Mutating a minibinder against L-ectoine synthase

The target is a bacterial L-ectoine synthase, and the binder is a 71-residue miniprotein with three helices.

Target sequence: MSASEKRYAVADFAEIVPVPCPCGMSRRAFLAESEGRASFHVVEIRKDARKHYHRSHMEIYYVLEGAGTLEADNETIPLSPGKSVLIKEFCRHRAVGNLKIVNVSIPSFDPEDEWFD

Starting binder sequence: MSRAERRYDEDLRYAKRMARYLIRYYEERGYSREEIKEFLRAFVEMLEEDYENLTQRMRLYVEYFKDYINQ

Modelled complex:
Amino acid sequence: MSASEKRYAVADFAEIVPVPCPCGMSRRAFLAESEGRASFHVVEIRKDARKHYHRSHMEIYYVLEGAGTLEADNETIPLSPGKSVLIKEFCRHRAVGNLKIVNVSIPSFDPEDEWFD
Amino acid sequence: MSRAERRYDEDLRYAKRMARYLIRYYEERGYSREEIKEFLRAFVEMLEEDYENLTQRMRLYVEYFKDYINQ
């Protein structure tokens, strides 16, 4: 059945095969189905990625499990379940700790939009 | 060929195809071979924490990445 006929899309993350990423591992949905408008990610963080920023998208974090911190520009923000953070374009950021998060990219995730100082 | 042998062949083909796709995906985005190996190592370690509960398909996927890391 073509997904183009429906005005909604469903993703069961338990059935999504995880992919490795610099921070640990990620399950990803809605990249194509949103027509580039947003993508939805469940990320398990185990590796401290480099502090980075994006030029063309925002990210919304929502912490599902675990504990840690988010370095955001010159601030350190404690992370715990239920915490949410909007990370705007150009904000230098790095999540640290053993965390499971939702990360929504607006617009859809573009791996080439990752920059370092 | 038995059902078990057919299932194994299908899982092996799936694991190889997916693993090759992901490695190529990151190569095309400019990650070096060493950068890719580094985060694949972390990924494998995460999955191996619960290896006994992985499906056959996921075990084959993990084994492919382990071979790649050691090349």
């Amino acid at each position: 059945m073509s997904a183009s006929e429906k005005r909604y899309a469903v993703a069961d993350f338990a059935e999504i095969v995880p992919v490795p990423c610099p921070c640990g591992m990620s399950r990803r949905a809605f990249l194509a189905e949103s027509e580039g408008r947003a993508s939805f990610h469940v990320v398990e963080i185990r590796k401290d990625a480099r502090k980075h920023y994006h030029r063309s998208h925002m990210e919304i974090y929502y912490v599902l499990e675990g504990a840690g911190t988010l370095e955001a520009d010159n601030e350190t923000i404690p992370l715990s379940p239920g915490k949410s953070v909007l990370i705007k374009e150009f904000c230098r950021h790095r999540a640290v700790g053993n965390l499971k998060i939702v990360n929504v990219s607006i617009p859809s995730f573009d791996p080439e939009d990752e920059w370092f100082d | 060929m038995s059902r078990a042998e057919r299932r194994y062949d299908e899982d092996l083909r799936y694991a190889k195809r997916m693993a090759r796709y992901l490695i190529r995906y990151y190569e095309e985005r400019g990650y070096s071979r060493e950068e890719i190996k580094e985060f694949l190592r972390a990924f494998v370690e995460m999955l191996e924490e619960d290896y006994e509960n992985l499906t056959q398909r996921m075990r084959l996927y993990v084994e492919y990445f382990k071979d790649y890391i050691n090349q």

The site on the target centres on a hydrophobic loop, Ile16 to Pro20, and the nearby strand residue Met25. Around it lie the charged side chains of Glu15, Arg27, Arg46 and Lys47, with Pro111 on another loop.

All structures and effects on binding described here are computed, not measured. Each design adds mutations to the best binder so far, called the template, and is compared with it.

1. F39M/F43N reduces predicted binding. Two aromatic rings on binder helix 2 give way to a flexible methionine and a small, polar asparagine. Neither this design nor the starting binder can be placed reliably on the target, so contacts cannot explain the difference. The starting sequence remains the template.

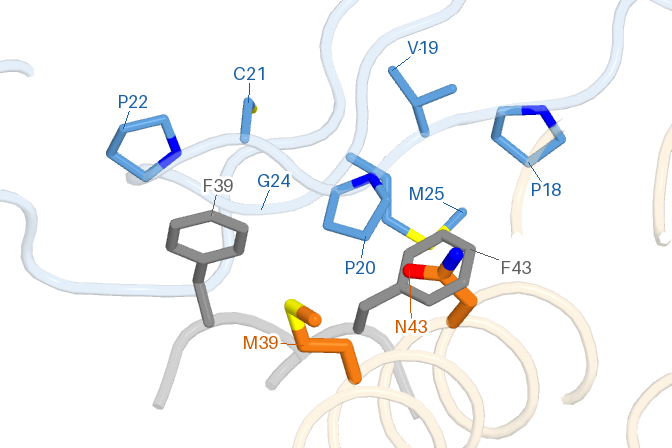
F39M and F43N beside target residues Pro18 to Pro22 and Met25, with old side chains in gray, new ones in orange and the target's residues in blue. These views use one predicted model apiece and draw its polar contacts as dashes; a bond that most other predictions lack is treated as absent in the text.

2. With D9R/L22V/Y25M, all on helix 1, predicted binding is greatly improved. The binder now has a defined position, with its Val22 against target Val19 and Pro20. Binder Met25 only grazes target Pro111, and the new arginine has no consistent partner. A shorter hydrophobic side chain at 22 may fit the loop better, though its effect cannot be separated from the other two. All three mutations are carried forward.

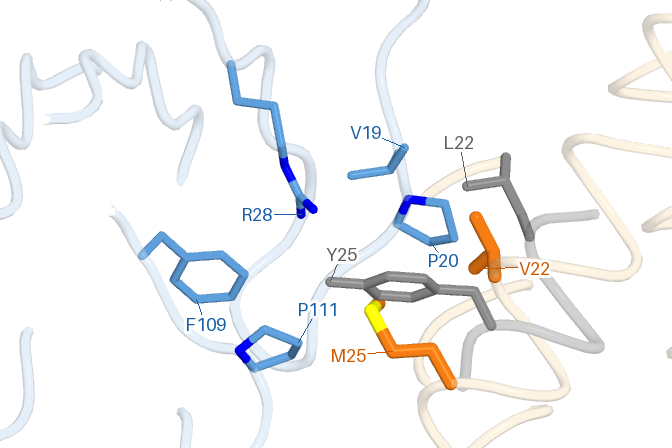
L22V and Y25M with target Val19, Pro20, Arg28, Phe109 and Pro111.

3. V22L/F43N/M46F sharply reduces predicted binding. In the template, binder Phe43 covers target Pro18, Val19, Pro20 and Met25, while binder Met46 lies against target Gly24, Met25, Glu44 and Arg46. The variant no longer docks convincingly. Asparagine is probably a poor match for that nonpolar patch, and the larger residues at 22 and 46 may crowd it.

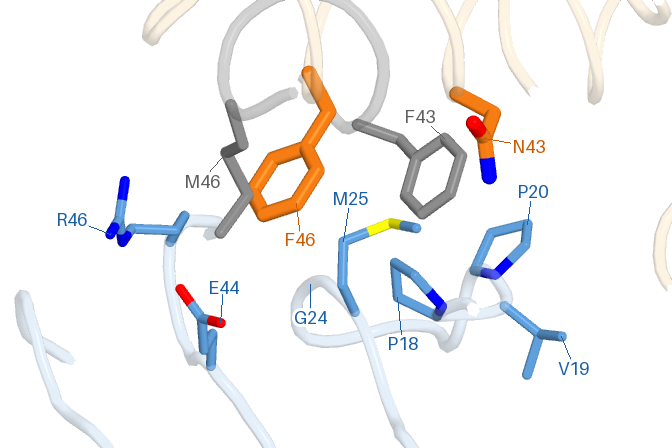
F43N and M46F with target Pro18 to Pro20, Met25, Glu44 and Arg46.

4. Predicted binding is also much reduced by F39K/F43H. Binder Phe39 ordinarily rests on target Cys21 and Pro22, extending the surface that binder Phe43 covers. With lysine and histidine in their places, no dependable complex emerges. Burying charged or polar groups costs them their contact with water, which this surface probably does little to repay.

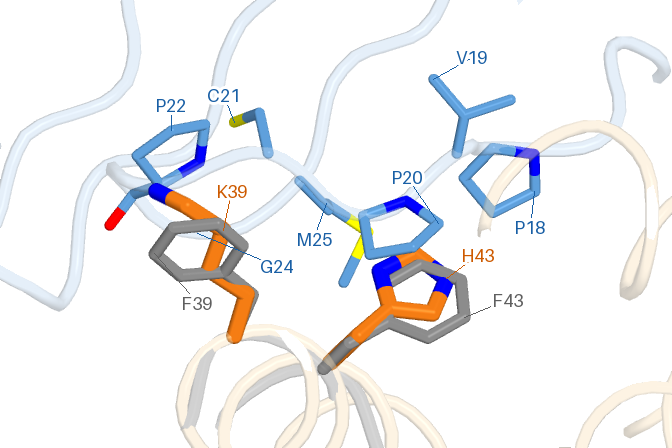
F39K and F43H laid onto the template's pose, beside target Pro18 to Pro22 and Met25.

5. L40V, on helix 2, improves predicted binding. Valine touches target Pro20 just as leucine does, but the neighbouring binder Phe39 now also reaches target Pro20 and Lys47. Trimming one carbon may let the helix settle more closely on the loop, so a mutation's effect can show up in its neighbours. Val40 joins the template.

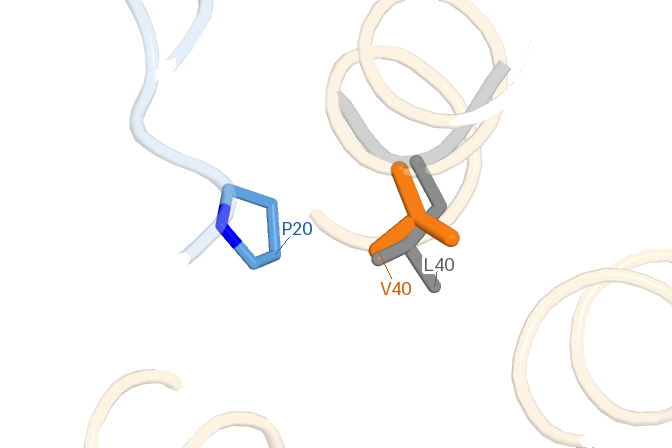
L40V next to target Pro20.

6. Y14V/M25L/F39Y leaves predicted binding greatly reduced. Binder position 14 loses its contact with target Val17, and binder position 25 its contact with target Pro111. At 39, tyrosine keeps target Pro22 but gives up Pro20, Cys21 and Lys47. A salt bridge from binder Arg29 to target Glu114 also disappears. Binder Met18 gains a contact with target Val17, apparently too little to offset losses this widespread.

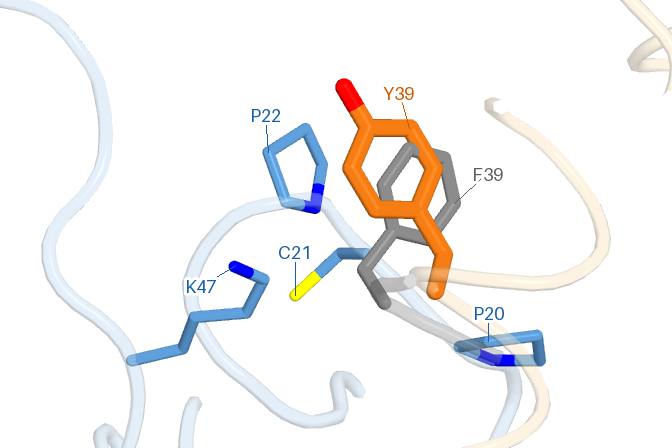
F39Y with target Pro20, Cys21, Pro22 and Lys47.

7. A large reduction in predicted binding follows Y26W/Y61M. Both binder tyrosines combine packing with a hydrogen bond to the target's backbone: Tyr26 on helix 1 to Pro20, and Tyr61 on helix 3 to Pro18. Neither replacement has a hydroxyl, and tryptophan needs more room. Either change could explain why the binder's placement becomes uncertain.

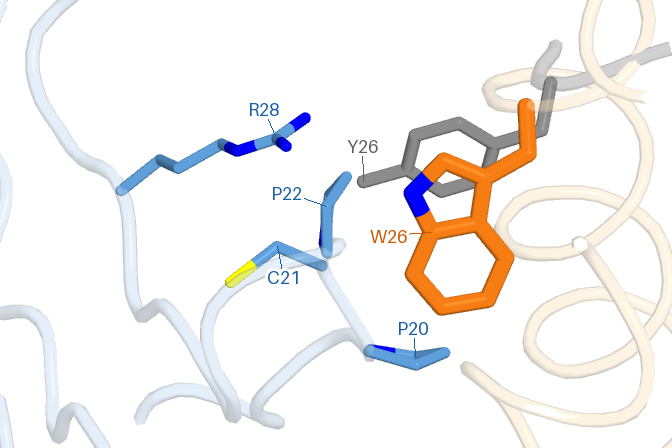
Y26W laid onto the template's pose, near target Pro20 to Pro22 and Arg28.

8. F39Y/L47F strongly reduces predicted binding. In the template, binder Leu47 meets target Met25, and binder Phe39 lies along target Pro20 to Pro22. Both mutations add bulk to helix 2, and the variant has no reliable docked position. This face may have little spare room, even for a hydroxyl, although F39Y is not tested alone.

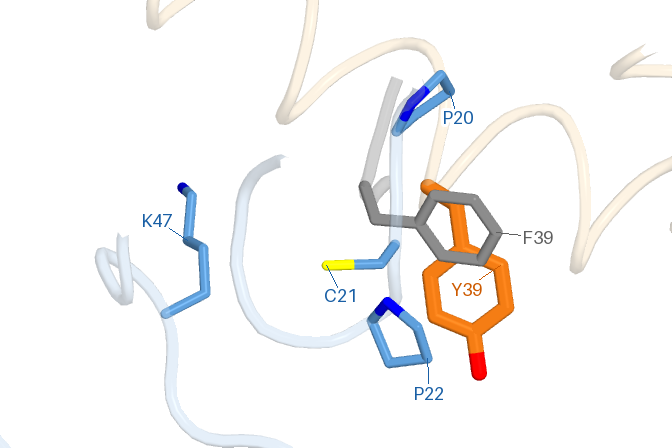
F39Y alongside target Pro20 to Pro22 and Lys47.

9. For F43I/Y61F, predicted binding is again greatly reduced. Isoleucine replaces the ring covering target Pro18 to Pro20, and phenylalanine lacks the hydroxyl with which binder Tyr61 can bond to the target backbone. No well-defined complex results. Since both replacements are hydrophobic, the likely problem is shape, the missing hydrogen bond or both.

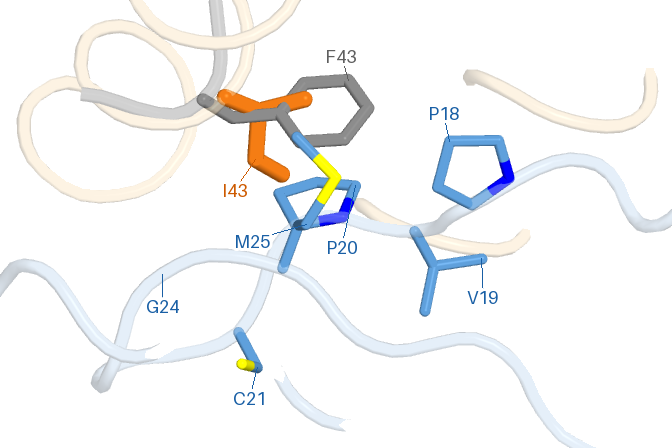
F43I laid onto the template's pose, with target Pro18 to Cys21 and Met25.

10. Predicted binding improves with F43M/M58E. Methionine at 43 covers the same target residues as phenylalanine. On helix 3, position 58 trades packing against target Val17 and Pro18 for a salt bridge to target Arg27. Binder Tyr14 gains a hydrogen bond to the backbone of target Val17, while some helix 1 contacts with target Pro22 and Pro111 fall away. The charge pair is a plausible contributor, but the mutations are tested together, and both enter the template.

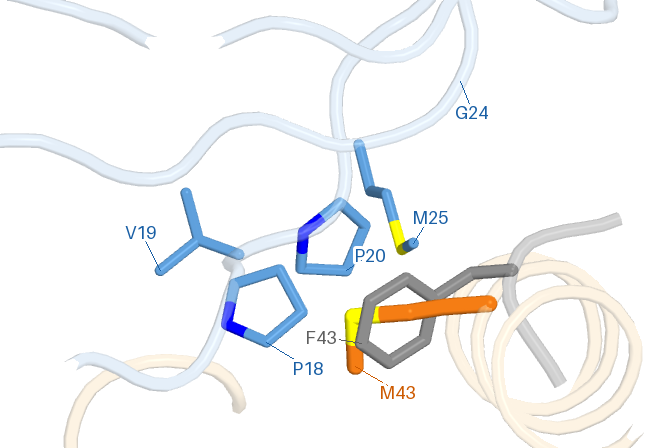
F43M against target Pro18 to Pro20, Gly24 and Met25.

11. Y26F/R29Q/Y61E reduces predicted binding by a wide margin. It removes the tyrosine hydroxyls that bond to the backbone of target Pro20 and Pro18, and shortens the residue resting on target Pro111. It also puts a negative charge where a ring lay against target Val17 and Pro18. Any of these could account for the loss of a credible binding position.

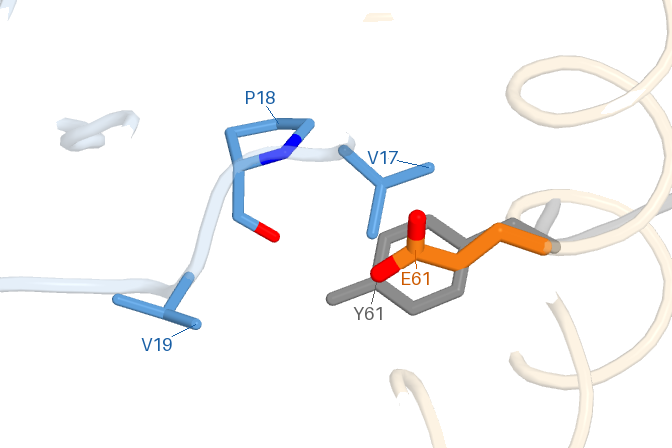
Y61E laid onto the template's pose, beside target Val17, Pro18 and Val19.

12. A42E/M43F improves predicted binding. The restored binder Phe43 contacts target Pro18, Val19, Pro20 and Met25, as methionine does. Binder Glu42 finds no lasting partner, where alanine just brushes target Lys47. Elsewhere, binder Tyr21 now meets target Val19, and binder Arg57 meets target Val17. A rigid ring may seat the binder better, although a contribution from the glutamate cannot be excluded. This design becomes the template.

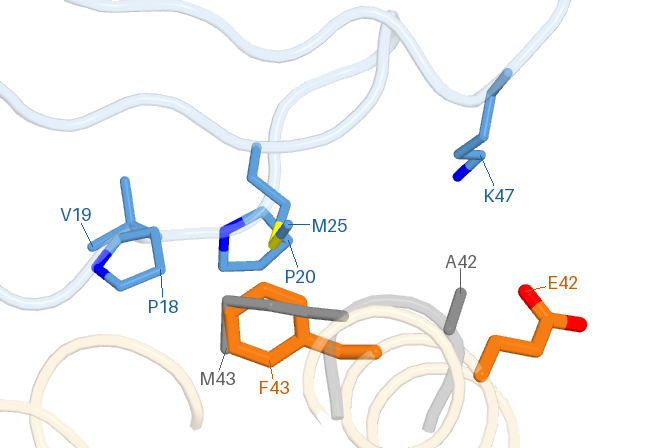
A42E and M43F with target Pro18 to Pro20, Met25 and Lys47.

13. With R57A/E58F on helix 3, predicted binding is severely reduced. In the template, binder Arg57 forms a salt bridge with target Glu15 and a hydrogen bond to its backbone, while binder Glu58 pairs with target Arg27. Alanine and phenylalanine can make none of these bonds, and the binder's location becomes unclear. The complementary charges may help orient it around the hydrophobic loop.

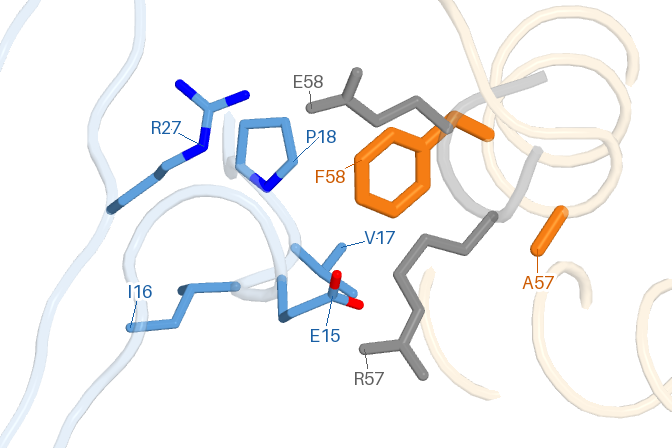
R57A and E58F with target Glu15 to Pro18 and Arg27.

14. Y14Q alone greatly reduces predicted binding. Binder Tyr14 lies against target Val17 and hydrogen-bonds to its backbone, whereas glutamine makes no persistent contact. The binder shifts, gaining contacts at target Pro20, Pro22 and Pro111 but losing the salt bridge from its Arg7 to target Glu15. Glutamine can form hydrogen bonds too, so the tyrosine's reach and ring surface probably matter.

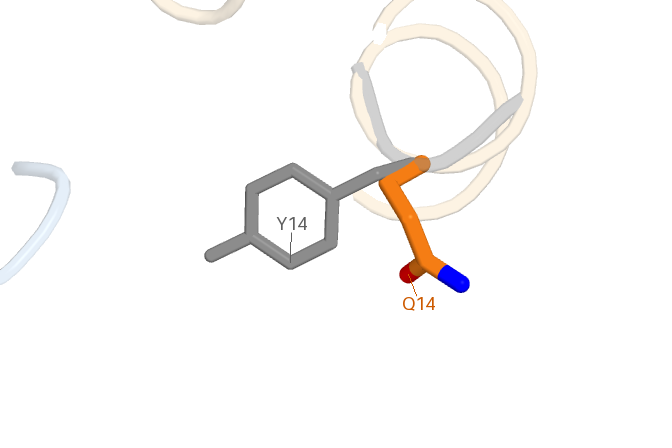
Y14Q, with the old binder laid onto the new pose.

15. Predicted binding is essentially unchanged by A4R/M18A/E34R. Binder positions 4 and 34 make no regular contact with the target before or after. Alanine at 18 retains only a glancing contact with target Val17, while binder Tyr14 gains a hydrogen bond to the backbone of target Glu15. The methionine's packing seems dispensable in this combination, but the template is kept.

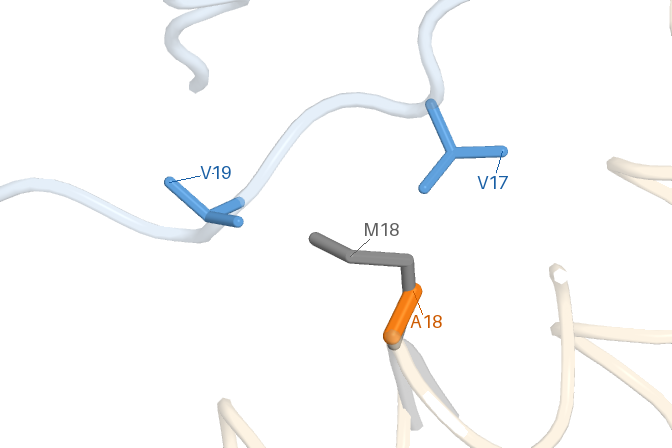
M18A near target Val17 and Val19.

16. V22L/Y26F brings a steep reduction in predicted binding. Leucine still touches target Val19 and Pro20, and phenylalanine extends from target Pro20 to Cys21 and Pro22. However, the binder moves, losing the bonds from its Arg7 to target Glu15 and from its Tyr14 to target Val17. Binder Arg29 gains a salt bridge to target Glu114, but binder Glu28 approaches the like charge of target Glu112. Extra bulk at 22 or the missing hydroxyl at 26 may drive this rearrangement.

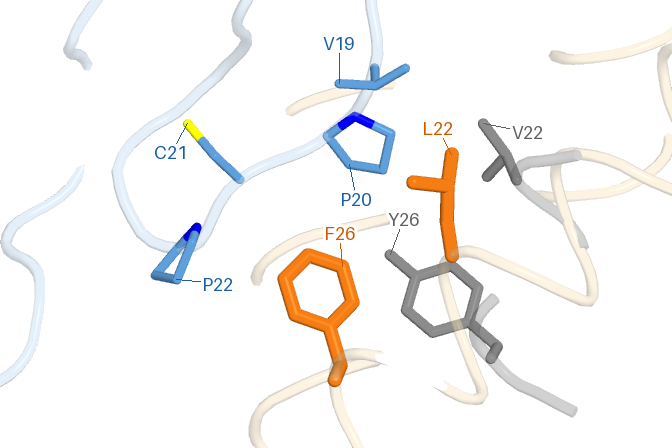
V22L and Y26F with target Val19 to Pro22.

17. R29A greatly reduces predicted binding. Binder Arg29 only skims target Pro111, and alanine is similarly marginal at target Pro111 and Glu112, so the local contacts do not explain the loss. The whole binder shifts, again giving up its Arg7 salt bridge and Tyr14 hydrogen bond. A residue with little direct contact can still influence the modelled complex.

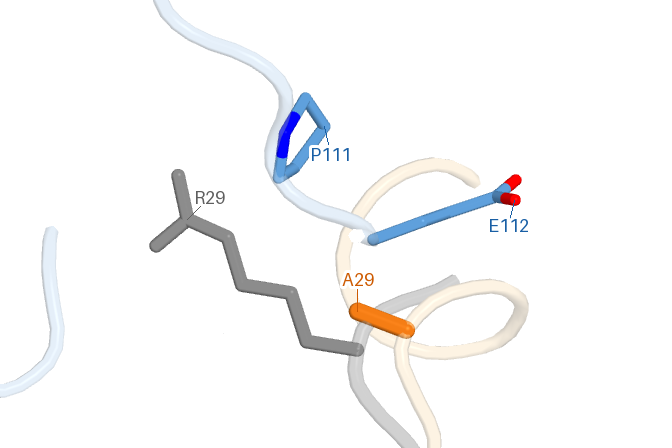
R29A near target Pro111 and Glu112, with the old binder laid onto the new pose.

18. E49Q leaves predicted binding about the same. On helix 2, the salt bridge from binder Glu49 to target Arg46 becomes a hydrogen bond from glutamine. A neutral polar partner of similar length appears sufficient here. With no clear gain, the template keeps its glutamate.

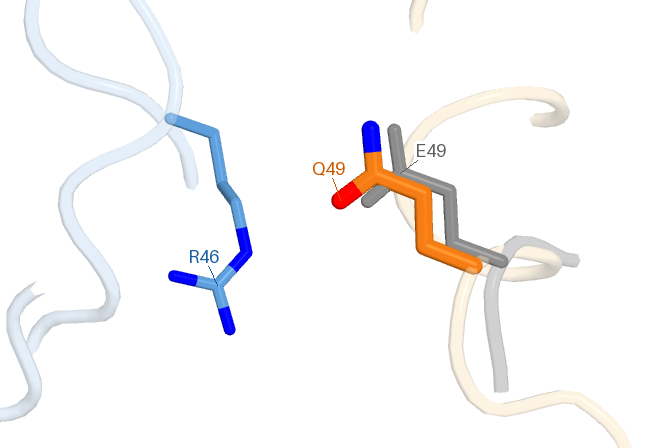
E49Q beside target Arg46.

19. Predicted binding is heavily reduced with R29Y/E58S. Serine at 58 is short and uncharged, unable to reproduce the salt bridge to target Arg27, and tyrosine replaces the arginine near target Pro111. The variant cannot be docked with confidence. Because losing binder Arg29 is costly by itself in design 17, the salt bridge cannot be singled out as the cause.

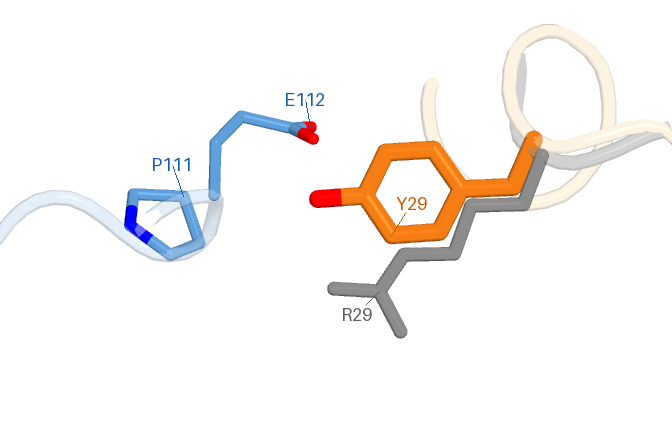
R29Y laid onto the template's pose, near target Pro111 and Glu112.

The best binder overall is design 12, whose predicted binding is greatly improved over the start and whose interface is modelled with confidence. It carries D9R/L22V/Y25M/L40V/A42E/M58E, with position 43 back at its original phenylalanine.

Final binder sequence: MSRAERRYREDLRYAKRMARYVIRMYEERGYSREEIKEFVREFVEMLEEDYENLTQRERLYVEYFKDYINQ

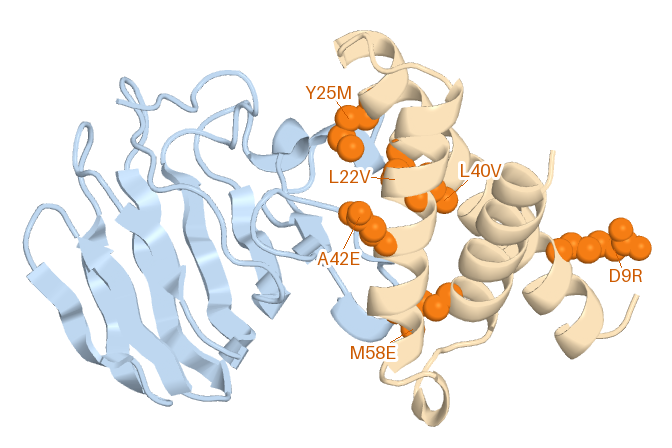
The whole final complex, with the target in pale blue, the binder in pale orange and side chains that differ from the start as orange spheres.

The predictions favor a binder that surrounds the target's Val17 to Pro20 stretch and Met25 with closely fitting hydrophobic side chains. On the binder, Phe43 is central, supported by Met46, Leu47 and Tyr21, with compact valines at 22 and 40. Methionine also serves at 43. Tyrosine is favored at 14 and 61, where it combines packing with a hydrogen bond to the target backbone, and at 26, although only position 14 is tested alone.

Around that core, the predictions favor complementary charges: binder Arg7 and Arg57 facing target Glu15, and binder Glu58 facing target Arg27. Either glutamate or glutamine at binder position 49 suits target Arg46, and binder Arg29 is worth keeping despite its slight contact. The changes to avoid, judged mostly from combined mutations, are polar residues at 39 and 43, added bulk at 22, 46 and 47, and replacement of the tyrosines at 14, 26 and 61 or the charged pair at 57 and 58.